Researcher: The target is a CadC family transcriptional regulator: MTKIISLKNCSEESIVKVKKYEEMDCGILAILNKHPTPIWDIWLKYRDEVKGIEVIDRRMQSLRKKGLVANIAGKGWVRV

The starting nanobody, numbered sequentially, is: EVQLVESGGGLVQAGGSLRLSCVASGIDVSRDVMAWYRQPPGNERDWVATIHREETNYADSVKGRFTVSRDNAKNTLYLQMNSLEPEDTATYYCWDGNYQIWGQGTLVTVSS

Modeller: All structures and outcomes here are computed predictions, untested by experiment.

Researcher: Would you expect arginine 53 to glycine in CDR2, with glycine 97 to phenylalanine in CDR3, to loosen the binder's hold?

Modeller: No, the predicted hold is far tighter, and this design becomes the reference. Binder position 53 makes no steady contact either way. Gly97 only grazes target Ile39, whereas Phe97 lies against target Ile39, Ile53, Glu54 and Asp57, plausibly filling a partly hydrophobic gap. New hydrogen bonds join binder Asn57 to the target's Lys51 backbone, and binder Gln100 to target Asp57 and Arg64. This design alone cannot separate the mutations' effects.

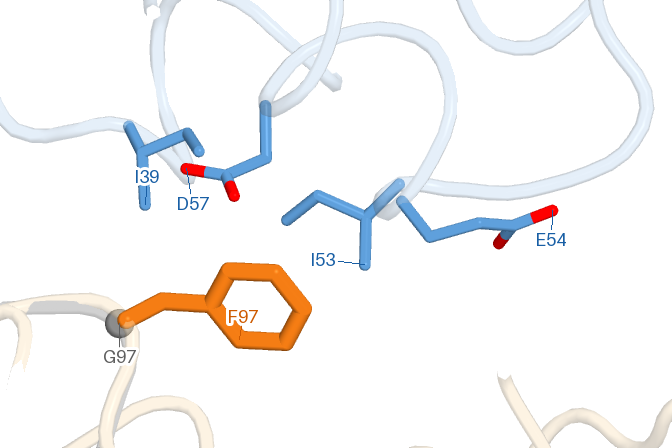
Glycine 97 to phenylalanine, with the old side chain gray, the new one orange, and target Ile39, Ile53, Glu54 and Asp57 blue. These views use one predicted model apiece and draw its polar contacts as dashes; the description keeps to bonds found in a majority of the models.

Researcher: My colleague thinks phenylalanine 97 to isoleucine binds more poorly than the reference. Is that true?

Modeller: Yes, predicted binding is weaker. Isoleucine keeps target Ile39 and Asp57 but misses Ile53 and Glu54, and binder Glu55 loses its salt bridge to target Arg47. A branched chain apparently covers less than the ring.

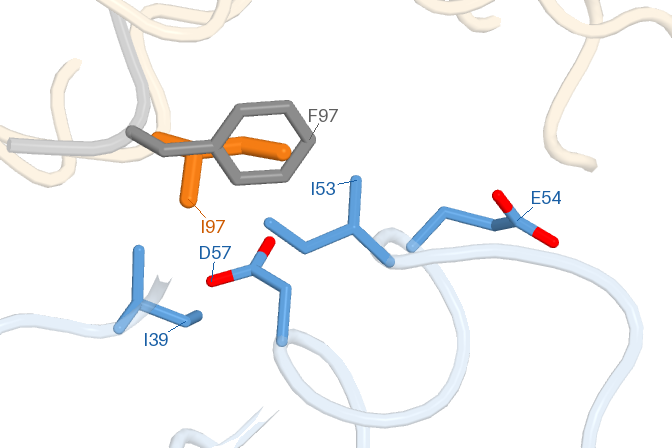
Phenylalanine 97 to isoleucine, beside target Ile39, Ile53, Glu54 and Asp57.

Researcher: Does phenylalanine 97 to glycine improve complementarity?

Modeller: No, modelled binding worsens greatly. The ring's packing disappears, along with the hydrogen bonds gained in the first design. Since binder Gly53 remains, this isolates Phe97 as necessary for that improvement.

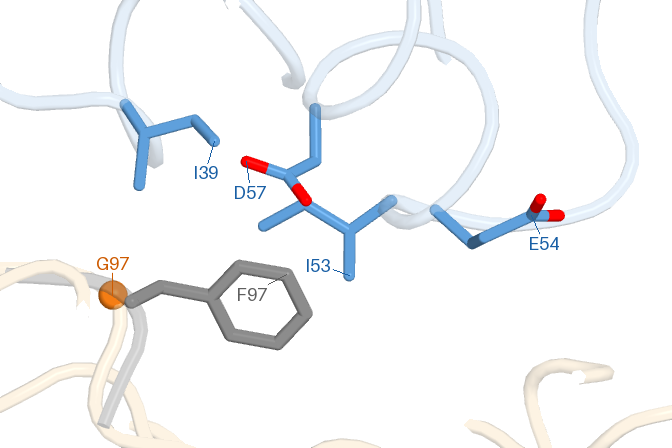
Phenylalanine 97 to glycine, beside target Ile39, Ile53, Glu54 and Asp57.

Researcher: Does tryptophan 95 to arginine with tyrosine 99 to threonine, both in CDR3, compromise binding?

Modeller: Yes, the prediction falls below the reference. Arg95 forms a salt bridge with target Asp57, which tryptophan only brushes, but Thr99 hardly reaches target Ala73 and Gly74, where tyrosine rests. The hydrogen bonds to target Lys51 and Arg64 also go. Either mutation could be responsible.

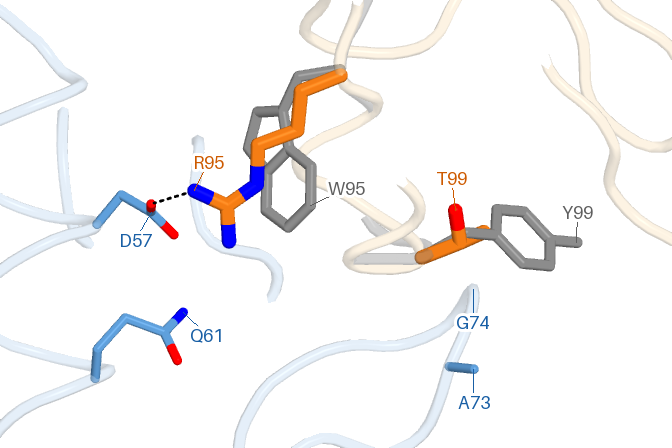
Tryptophan 95 to arginine and tyrosine 99 to threonine, near target Asp57, Gln61, Ala73 and Gly74.

Researcher: Would tyrosine 99 to histidine alone loosen the hold?

Modeller: Yes, it is predicted to loosen greatly, with no reliable placement of the binder. Target Ala73 and Gly74 leave the loop backbone exposed, which may suit tyrosine's broad face better than a smaller, more polar ring.

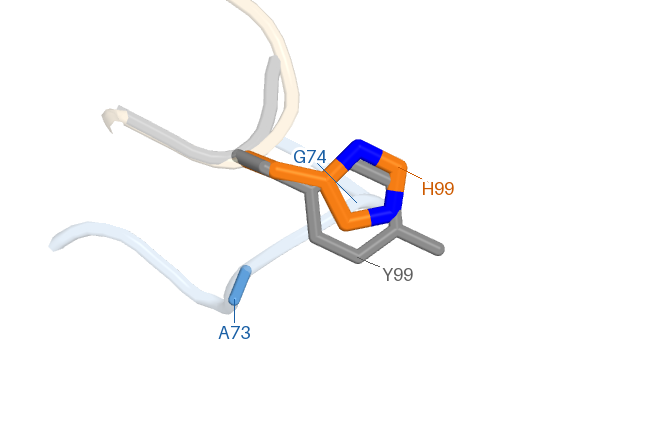
Tyrosine 99 to histidine, overlaid on the reference pose by target Ala73 and Gly74.

Researcher: Is my colleague right that histidine 52 to leucine, in CDR2, binds more poorly?

Modeller: Yes, much more poorly in the prediction, and the binding arrangement becomes uncertain. His52 sits against target Trp40. Leucine is hydrophobic but lacks a flat ring and polar atoms, either of which may matter there.

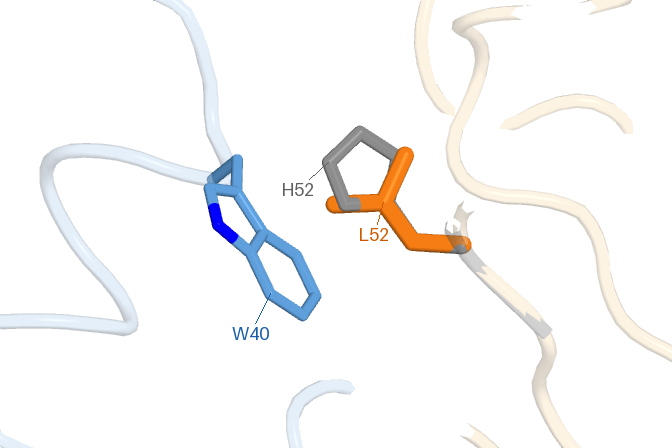
Histidine 52 to leucine, overlaid on the reference pose by target Trp40.

Researcher: Does phenylalanine 97 to leucine improve the fit?

Modeller: No, computed binding is far worse, with no dependable pose. Hydrophobicity alone seems insufficient against target Ile39 and Ile53, though the contacts don't explain why leucine fares worse than isoleucine.

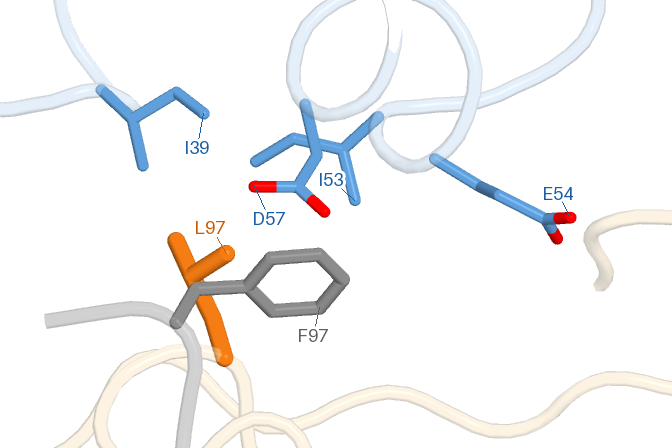
Phenylalanine 97 to leucine, near target Ile39, Ile53, Glu54 and Asp57.

Researcher: Does phenylalanine 97 to isoleucine with tyrosine 99 to serine compromise binding?

Modeller: Yes, severely, and the prediction settles on no clear complex. Both rings that rest on the target are removed. Ile97 alone costs less, suggesting that serine adds damage by uncovering target Ala73 and Gly74.

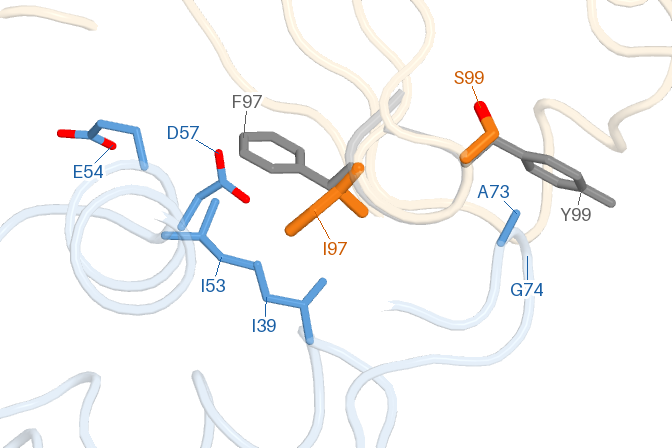
Phenylalanine 97 to isoleucine and tyrosine 99 to serine, overlaid on the reference pose near target Ile39, Ile53, Ala73 and Gly74.

Researcher: Would you expect phenylalanine 97 to proline to loosen the hold?

Modeller: Yes, the modelled hold is far looser and the binder's position uncertain. Proline probably cannot span target Ile39 and Ile53, and it also constrains the loop's backbone.

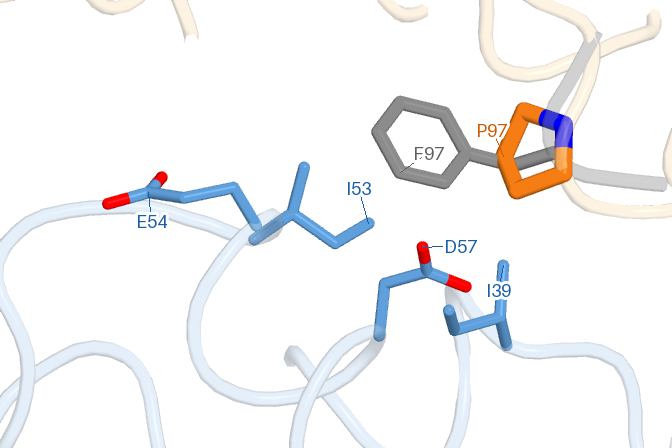
Phenylalanine 97 to proline, near target Ile39, Ile53, Glu54 and Asp57.

Researcher: My colleague expects tyrosine 99 to arginine to bind more poorly. Do you agree?

Modeller: Yes, predicted binding drops sharply, again without a trustworthy pose. Target Ala73 and Gly74 offer no complementary charge, and a flexible chain is probably a poor substitute for the ring.

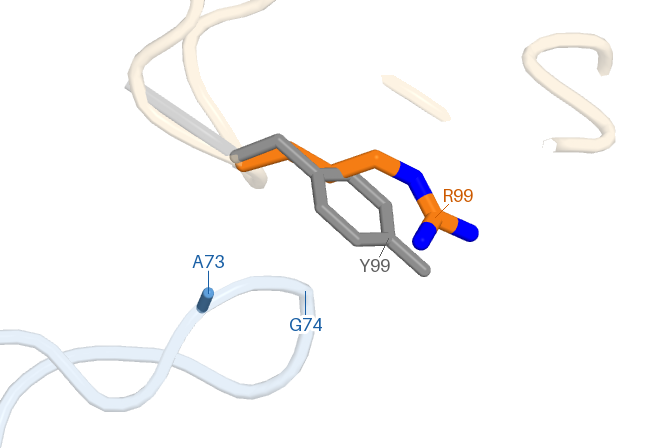
Tyrosine 99 to arginine, overlaid on the reference pose by target Ala73 and Gly74.

Researcher: Does asparagine 57 to glutamine, in CDR2, improve complementarity?

Modeller: Yes, predicted binding improves, making this the reference. The binder's amide now hydrogen bonds to the backbone of target Ile53 instead of Lys51. The extra methylene may let it reach a better placed partner.

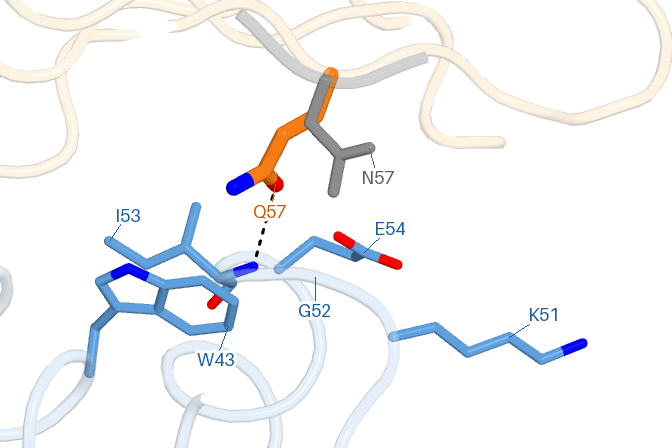
Asparagine 57 to glutamine, near target Trp43, Lys51, Gly52, Ile53 and Glu54.

Researcher: Does serine 30 to glycine, in CDR1, compromise binding?

Modeller: No, the prediction roughly matches the reference, which keeps Ser30. Neither residue touches the target consistently, so there is presumably little to gain or lose.

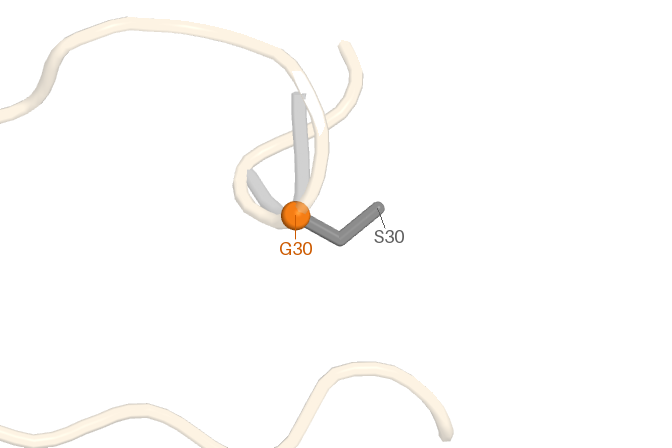
Serine 30 to glycine, with no target residue close enough to draw.

Researcher: Would glutamine 100 to tyrosine, in CDR3, loosen the hold?

Modeller: Yes, the computed hold is much looser. Like glutamine, tyrosine hydrogen bonds to target Asp57 and lies against Asn71 and Trp77, but it loses the bond to Gln61. This polar site may prefer a slimmer chain, although the contacts hardly explain so large a drop.

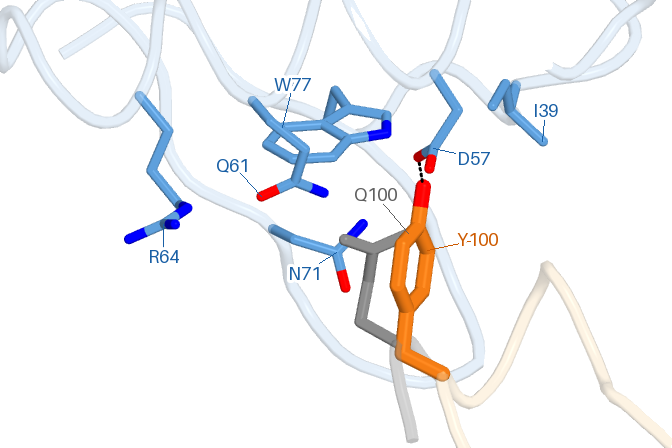
Glutamine 100 to tyrosine, among target Asp57, Gln61, Arg64, Asn71 and Trp77.

Researcher: Does tryptophan 95 to aspartate bind more poorly, as my colleague thinks?

Modeller: Yes, it is predicted to be weaker. Tryptophan only skims target Asp57 and Gln61, while aspartate brings a negative charge close to that Asp57. Repulsion is plausible, but the design with Arg95 also falls short, so tryptophan's bulk may matter too.

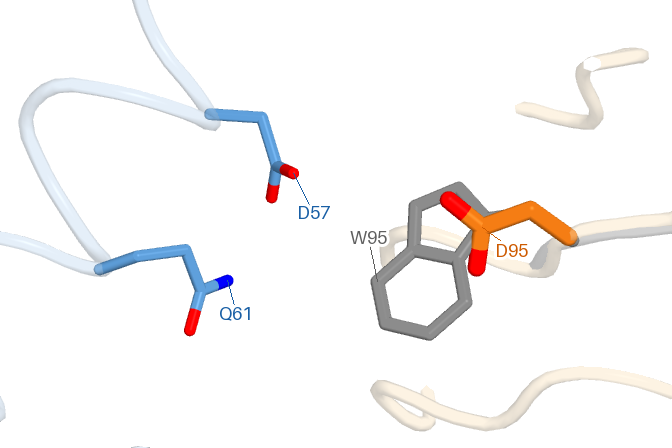
Tryptophan 95 to aspartate, near target Asp57 and Gln61.

Researcher: Does asparagine 98 to arginine, in CDR3, improve the fit?

Modeller: No, modelled binding is far worse. The backbone hydrogen bond to target Gly74 survives, and arginine adds packing against target Gly74 and Lys75. However, binder Phe97 loses target Glu54, and binder Gln100 loses its bond to target Asp57. A bulky positive residue beside a lysine may shift the loop.

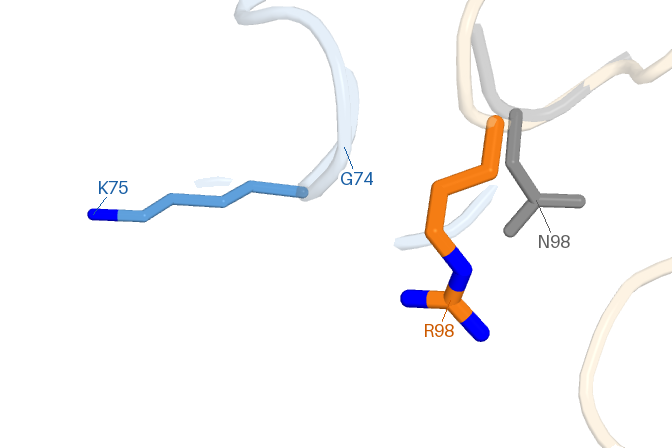
Asparagine 98 to arginine, beside target Gly74 and Lys75.

Researcher: Does glutamine 100 to glutamate compromise binding?

Modeller: No, it is a predicted improvement and becomes the reference. Glutamate keeps the hydrogen bond to target Gln61 and the packing on Asn71 and Trp77, adding a salt bridge to Arg64 and a hydrogen bond to Asn71. Binder Asn98 also gains a backbone bond to that Asn71. These gains apparently outweigh trading the bond to target Asp57 for a nearby like charge, and losing some packing at binder Val33 and Phe97.

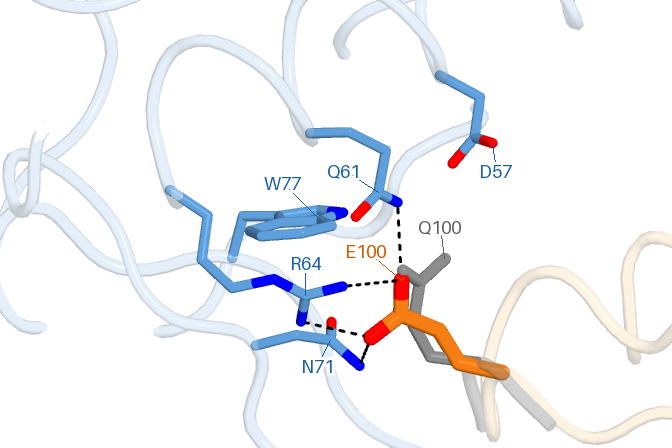
Glutamine 100 to glutamate, among target Asp57, Gln61, Arg64, Asn71 and Trp77.

Researcher: Would valine 33 to alanine in CDR1, with glutamate 100 to lysine, loosen the hold?

Modeller: Yes, greatly in the prediction, which finds no convincing pose. Alanine shortens a side chain that rests on target Trp40, and lysine reverses the charge facing target Arg64. Both could hurt, and their effects cannot be separated.

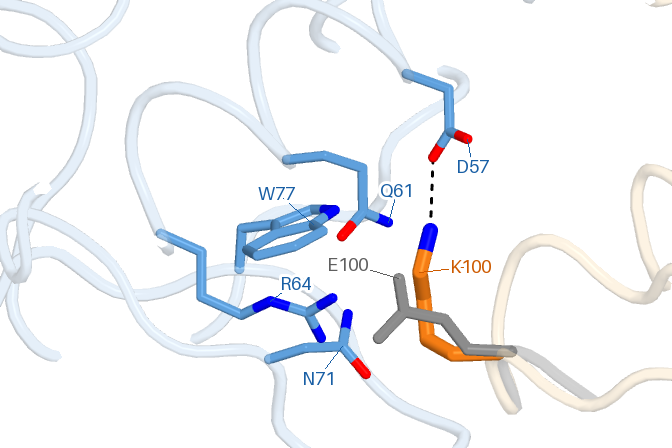
Glutamate 100 to lysine, near target Asp57, Gln61, Arg64, Asn71 and Trp77.

Researcher: Which design is best overall?

Modeller: The one carrying Gly53, Gln57, Phe97 and Glu100, with a confidently modelled interface and far better predicted binding than the start: EVQLVESGGGLVQAGGSLRLSCVASGIDVSRDVMAWYRQPPGNERDWVATIHGEETQYADSVKGRFTVSRDNAKNTLYLQMNSLEPEDTATYYCWDFNYEIWGQGTLVTVSS

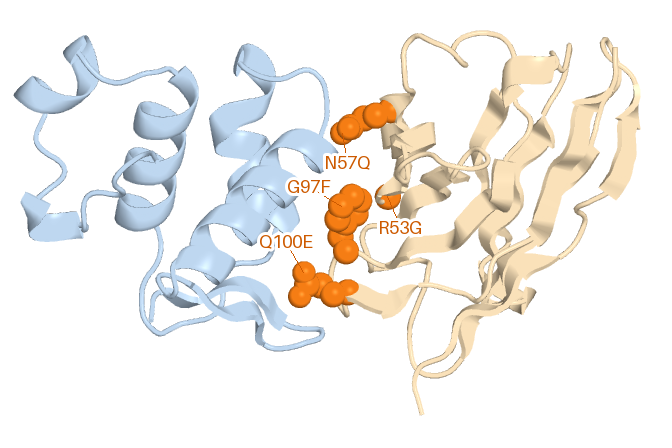
The final complex, with the target pale blue, the binder pale orange and the side chains that differ from the start as orange spheres.

Researcher: What does this target want from a binder?

Modeller: In CDR3, the predictions favor phenylalanine at 97 against target Ile39, Ile53 and Asp57, and tyrosine at 99 over target Ala73 and Gly74. Between them, Asn98 bonds through its backbone to target Asn71 and Gly74. Position 100 does best with glutamate, pairing with target Arg64 and hydrogen bonding to Gln61 and Asn71.

In CDR2, they favor glutamine at 57, reaching the target's Ile53 backbone, and histidine at 52, which joins binder Val33 and Glu55 against target Trp40. Binder Glu55 and Asp60 form salt bridges with target Arg47 and Lys51 respectively, though neither is tested by mutation.

The predictions argue against giving up the rings at binder positions 52, 97 and 99, or placing aspartate at 95, arginine at 98 or tyrosine at 100. Lysine at 100 is suspect too, but appears only alongside another mutation.